The target is a Phage-Barnase-EndoU-ColicinE5/D-RelE like nuclease 2 domain-containing protein from Bacillaceae.

Target sequence: MKNNTFAIFNGKEYSAGIKADGRIILRSQDPKDELNGFIEKSFNNKKIYVKYVSRNGIQEMYHKTIKAHYKGYVFEVVYQKDNIISIVTIVGDYKKWENIGMSTIDKGIYQKWVKKDDVLIDIDKEKIL

Starting minibinder: SEAEEKEAEFEEALKKMSVAQLKEMKFSLILILRNAEFESPEAFAMTHRFILRTMRELRRRAQ

Folding the sequences together gives this model.
Amino acid sequence: MKNNTFAIFNGKEYSAGIKADGRIILRSQDPKDELNGFIEKSFNNKKIYVKYVSRNGIQEMYHKTIKAHYKGYVFEVVYQKDNIISIVTIVGDYKKWENIGMSTIDKGIYQKWVKKDDVLIDIDKEKIL
Amino acid sequence: SEAEEKEAEFEEALKKMSVAQLKEMKFSLILILRNAEFESPEAFAMTHRFILRTMRELRRRAQ
């Protein structure tokens, strides 16, 4: 499973995970992080650097969300598999969304199934904390 | 119907969640939709709608 979770620790962004005991694991590919208490590990012939920290040591934690540029607008991607993408918006002018072929699924939500070639993908941050 | 009843129950549960819980729910459901093997097209569609309803609740909290 791809890890979408990241944390800011001492002003630097790291890949992050939450351990069963509640600790946060930080992961780095920068060997200079050994100077900051990260421990080298070998995984599949690659060196990574890891540090376990308490939640209190994390000032910011977020998921990276996937955005799609479609027809000059930006939408959130809620599904992508093969060539099919579900793009969604919950803000903006409903007349505008209907004009570009989006359908309302429920009050206040517009959605469309689009092809991968019809969009440009971008990644954004969604705060957990 | 049973599907409508499950969606109504889900909507009620969302109203009790914090913003942080709602964000975690949204992300978890997106991962499920992307990675899980669904037993039926109806289960897939319901999970897809749960994501959308969670996003709507987050919007309502931001207003």

All structures and binding effects described here were predicted by computation, and none was measured.

The first design combined K26Y and L52W in the binder and was predicted to bind worse than the starting sequence, which remained the template. K26, on helix 2, had formed salt bridges with the target's E76 and E126, while L52, on helix 3, had rested against its V88, I105 and I109. The variant could not be placed reliably. Lost charge pairing or crowding by tryptophan could each have been responsible.

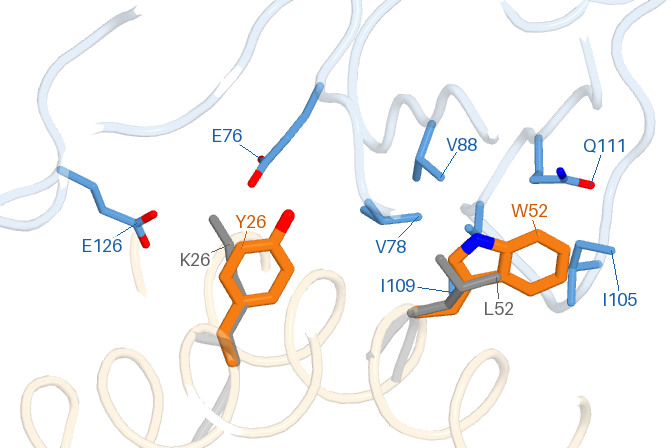
L52W and K26Y laid onto the template's pose near target V88, I105, I109, E76 and E126, with old side chains gray, new ones orange and target residues blue. The close-ups each come from a single predicted structure, whose polar contacts are dashed; the text follows the consensus of the predictions, so the two can differ.

L52F with R59L was predicted to be harmless, with no advantage, so the template stayed. F52 kept the leucine's hydrophobic partners and also reached target Q111. Further along helix 3, L59 still touched target I90 but lacked the arginine's hydrogen bond to its backbone. Binder L31 also picked up target K2. Small gains and losses may have cancelled.

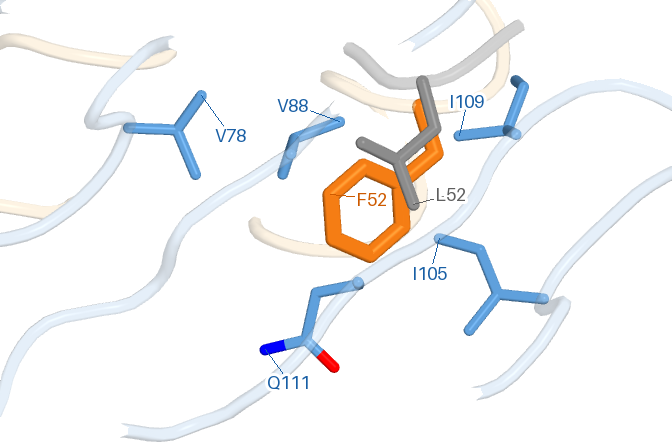
L52F among target V78, V88, I105, I109 and Q111.

Pairing F27Y with R59E gave a design that came out behind in the prediction. F27, on helix 2, had lain against target N4 and H63, and R59 against I90. No dependable pose emerged. Glutamate could not have donated arginine's hydrogen bond, but the added tyrosine hydroxyl may also have mattered.

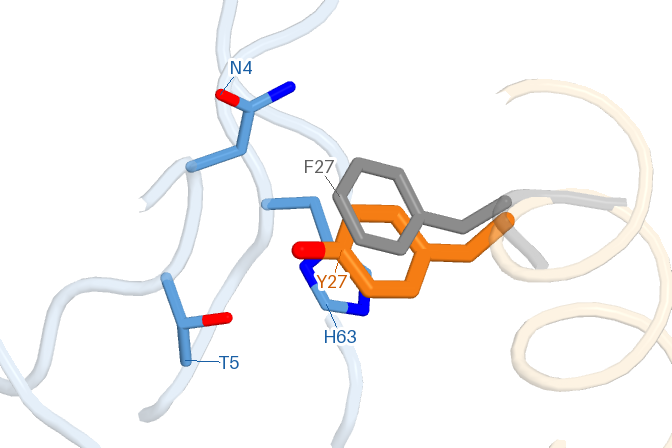
F27Y overlaid on the template's pose beside target N4, T5 and H63.

On its own, L33Y was predicted to be harmful. This helix 2 leucine had packed against target Y79, and with tyrosine there the binder's placement became uncertain. The space beside Y79 may have suited a compact aliphatic group better than a long ring with a polar tip.

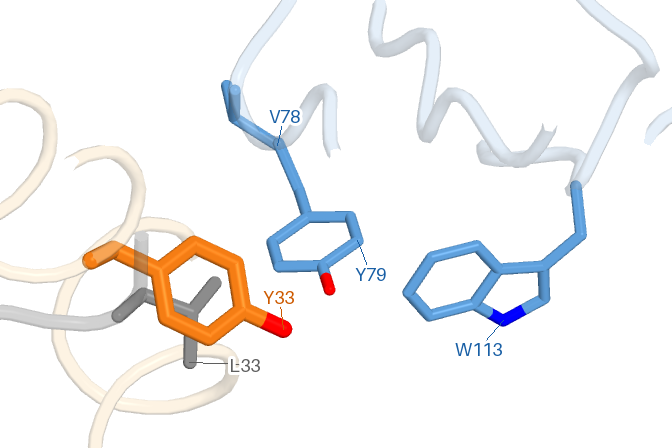
L33Y near target V78, Y79 and W113.

The I30R design was predicted to bind worse. I30, on helix 2, had only grazed target E76 and V78. Although arginine could in principle pair with that glutamate, no convincing complex resulted. Perhaps a long charged chain had too little room between the proteins.

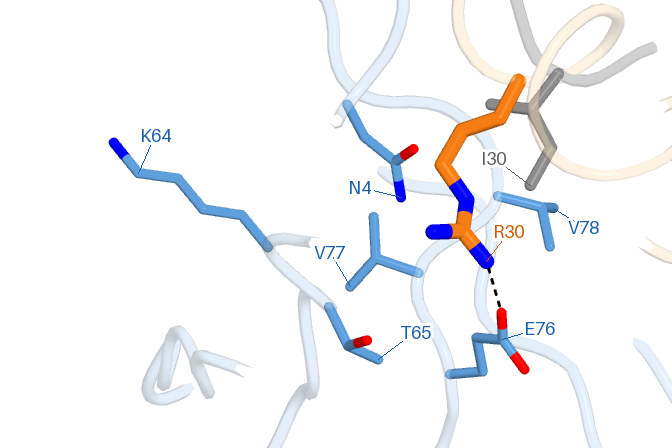
I30R with target N4, E76 and V78 nearby.

R56K together with R59E came out behind the template in the prediction. On helix 3, R56 had formed a salt bridge with target D106 and leaned on I109, while R59 had hydrogen-bonded to the backbone of target I90. The new geometry was unresolved. Both designs containing R59E had now lost ground, which made it a suspect, though neither isolated it.

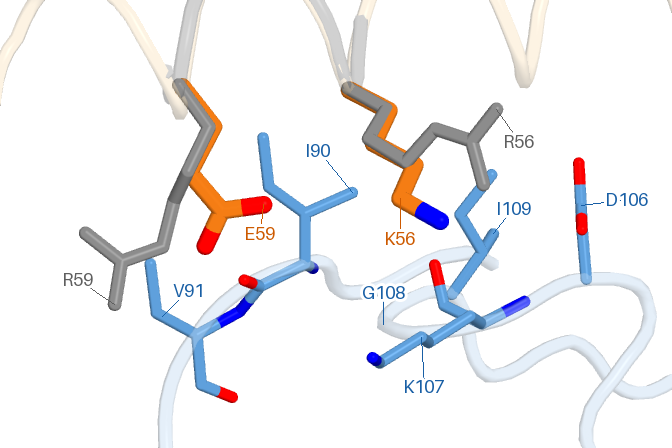
R56K and R59E superimposed on the template's pose near target I90, V91, D106 and I109.

F27W alone was predicted to make no real difference and was not kept. Where phenylalanine had packed against target N4 and H63, tryptophan only brushed N4 and K64. A new contact between binder L31 and target K2 may have offset the looser fit.

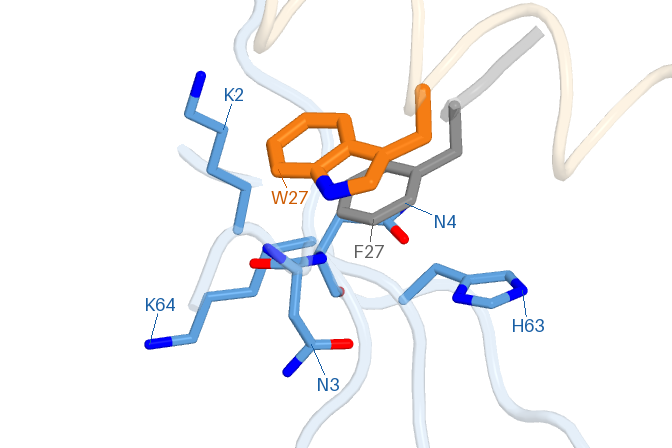
F27W beside target K2, N4, H63 and K64.

The triple substitution L33F, H48L and R56D was predicted to be harmful. L33 had contacted target Y79, and H48, on helix 3, had hydrogen-bonded to target S86 while lying against Q111 and W113. The variant had no trustworthy pose. Leucine could not supply that hydrogen bond, and aspartate at 56 would have faced the like charge of target D106, so several causes were plausible.

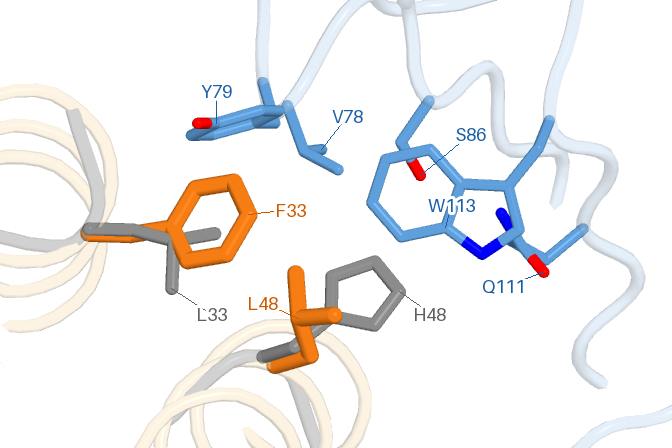
H48L and L33F laid onto the template's pose near target Y79, S86, Q111 and W113.

With I51L, the binder was predicted to bind worse. I51, on helix 3, had sat against target V78, and its isomer left the docking uncertain. Since size and hydrophobicity hardly changed, the position of the side chain's branch probably mattered.

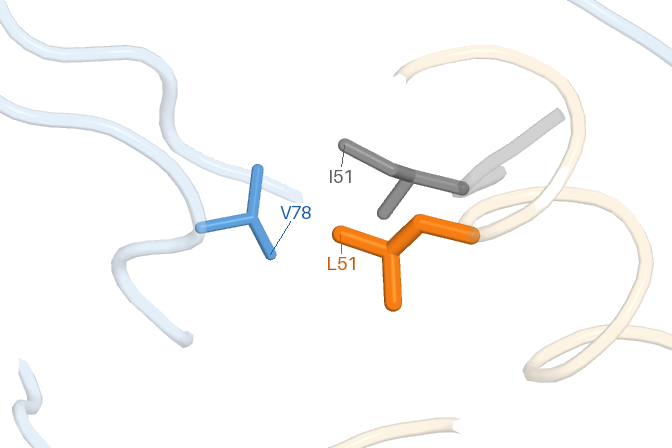
I51L opposite target V78.

I51Y, at the same position, also came out behind in the prediction. Again no reliable arrangement replaced the isoleucine's contact with target V78. Taken with the leucine result, this suggested a shape-sensitive spot where extra bulk was no substitute for fit.

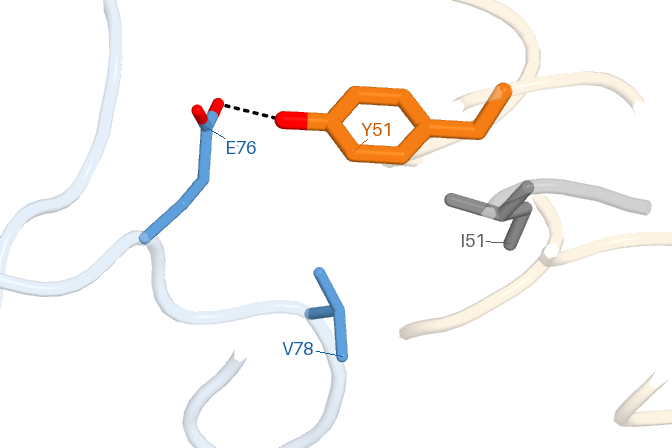
I51Y near target E76 and V78.

Combining N35F and M55K was predicted to be harmful. N35, on helix 2, had no consistent partner, whereas M55, on helix 3, had covered target V88 and I90. Putting a charge against those hydrophobic residues seemed the likelier problem, but the complex was poorly defined and the substitutions were not separated.

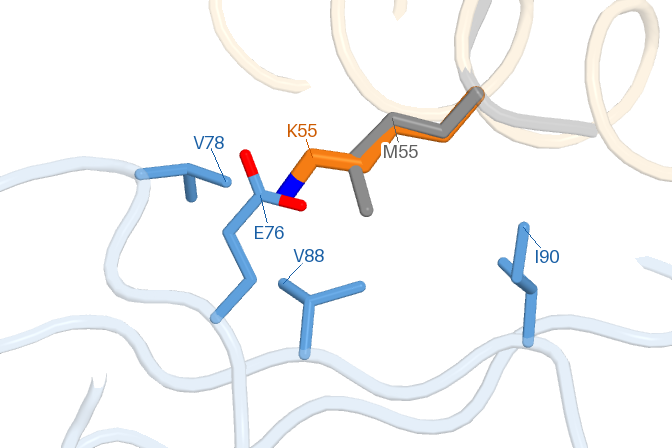
M55K overlaid on the template's pose near target E76, V78, V88 and I90.

The design carrying F27W, R34F and R53F came out ahead in the prediction and became the template. On helix 2, R34 had only skimmed the target, whereas F34 packed against its M1, V78, Y79 and Q80. W27 rested on target H63, and on helix 3, F53 traded a salt bridge with target D106 for contact with I105. Binder N35 also gained a hydrogen bond to the backbone of target M1, and L52 reached target Q111.

Because F27W alone had been neutral, the phenylalanines were the likelier contributors. A ring settling onto a largely nonpolar patch made F34 an appealing explanation, although its share was not isolated.

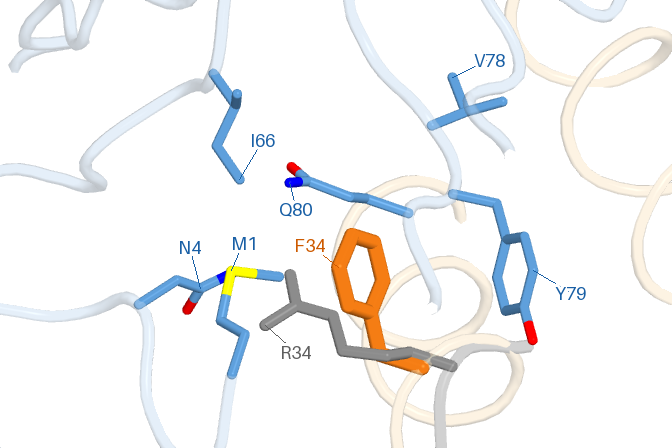
R34F among target M1, V78, Y79 and Q80.

Against this new template, F44R plus R56S was predicted to bind far worse. F44, on helix 3, had nestled against the target's aromatic Y79 and W113, and R56 had paired with its D106. The variant found no credible pose. It introduced charge at an aromatic patch and removed charge opposite an acid, plausibly undermining two separate anchors on the same helix.

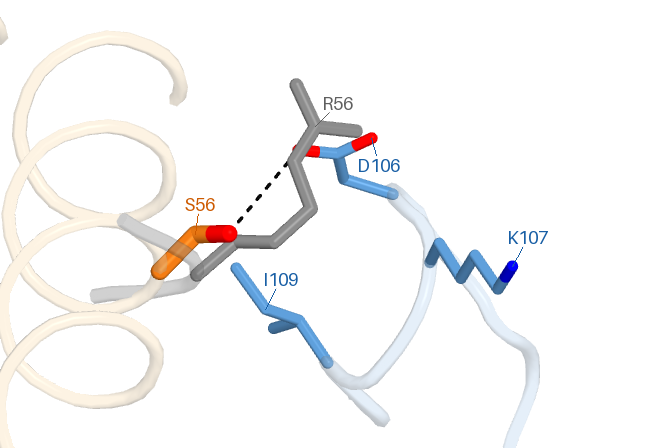
R56S beside target D106, K107 and I109.

E11K and W27R together came out far ahead in the prediction, and both were carried forward. E11, on helix 1, had made no lasting contact, but K11 formed a salt bridge with target D106. R27 kept tryptophan's packing against target H63, added a hydrogen bond to it and also lay against N4. Elsewhere, binder K23 paired with target E126, L31 met target N3, and H48 packed against target S86.

Both substitutions made the binder more positive, which probably suited the acidic residues around this site. Arginine also offered a flexible stalk for packing and a tip for hydrogen bonding. How the benefit divided between the two remained unknown.

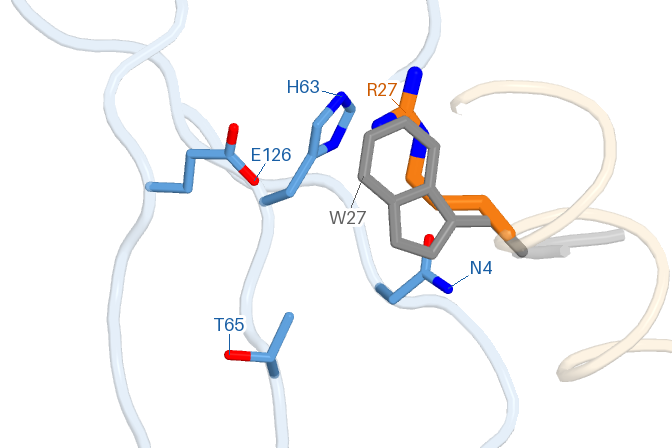
W27R near target N4, H63, T65 and E126.

The single substitution E24R was predicted to be helpful and joined the template. Neither residue at this helix 2 position touched the target consistently. Nearby, binder R27 gained a backbone hydrogen bond with target N4, while H48 lost its packing against target S86. Direct contacts did not explain the result, though another acid-to-base swap may have improved longer-range electrostatics.

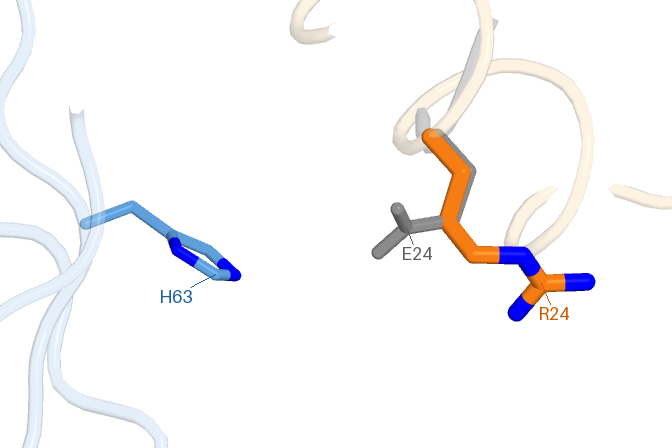
E24R shown with target H63.

F53L was predicted to bind worse and was dropped. In the current template, F53 lay across target D106 and I109, which the smaller leucine scarcely reached. Binder R49 and L52 also lost packing against target I105 and V78, respectively. New contacts from F34 to target I66 and from M55 to target I90 apparently did not compensate, suggesting that the ring's reach was useful.

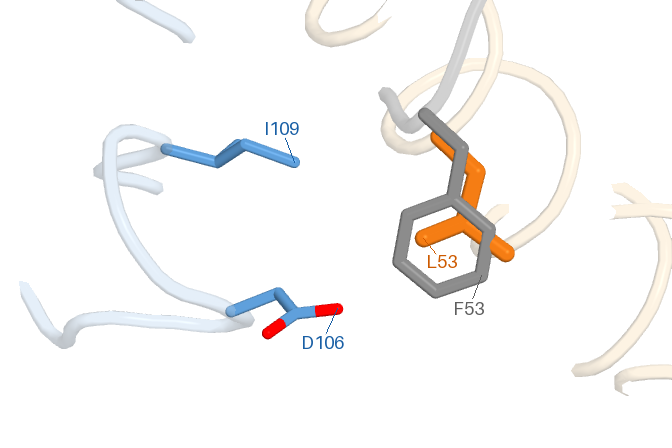
F53L opposite target D106 and I109.

A design with L31N, F34N and R56K came out behind in the prediction. On helix 2, L31 had packed against target M1, N3 and N4, but N31 made only glancing contact with M1 and K2. N34 hydrogen-bonded to the backbone of target V78 and Q80 and still touched Y79, but lost M1. K56 kept its contacts with target K107 and I109 but not the D106 salt bridge. Binder I30 gained packing against target V78 as L52 lost it, and R27 lost its backbone bond with target N4. The new hydrogen bonds may not have repaid the lost nonpolar contact and charge pairing.

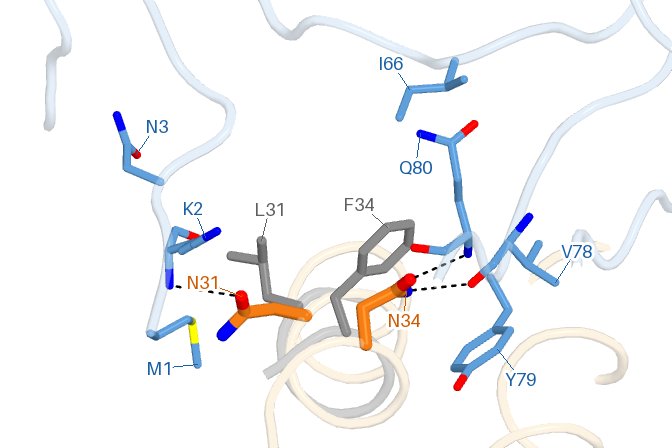
F34N and L31N near target M1, K2, N3, V78, Y79 and Q80.

The best design overall carried E11K, E24R, F27R, R34F and R53F, and was predicted to bind far better than the start.

Its sequence: SEAEEKEAEFKEALKKMSVAQLKRMKRSLILILFNAEFESPEAFAMTHRFILFTMRELRRRAQ

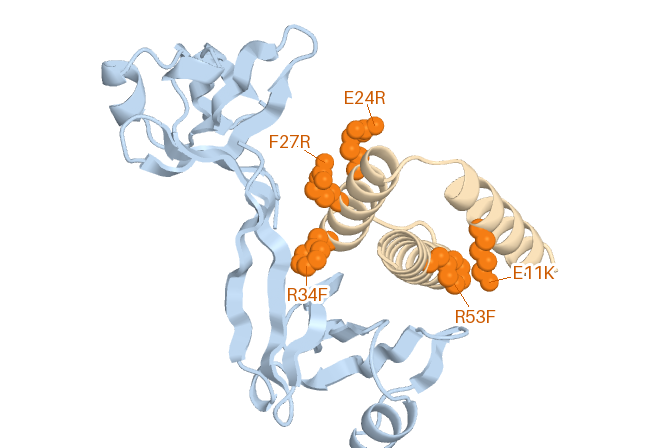
The whole final complex, with the target pale blue, the binder pale orange and side chains that differ from the start as orange spheres.

For this target, the predictions favored a closely fitted hydrophobic center on binder helices 2 and 3. L33, F34 and F44 gathered around target Y79, I51 met target V78, and L52 and M55 covered the area around target V88. At the edges, L31 lay against the target's N-terminal residues, and phenylalanine did better than leucine at binder position 53. Position 52 tolerated phenylalanine in one combination, whereas 51 preferred isoleucine to both alternatives tried.

Around that center, the predictions favored positive charge and hydrogen bonding: K11 and R56 for target D106, K23 for target E126, K26 for target E76, R27 for target N4 and H63, and H48 for target S86. Arginine was also preferred to glutamate at binder position 24, even without a steady contact.

They argued against tyrosine at binder positions 33 and 51, leucine at 51 and arginine at 30. Less certainly, since these came only in combinations, they disfavored charges at 44 or 55, acids at 56 or 59, asparagine at 31 or 34, tryptophan at 52, and giving up K26, H48 or R56.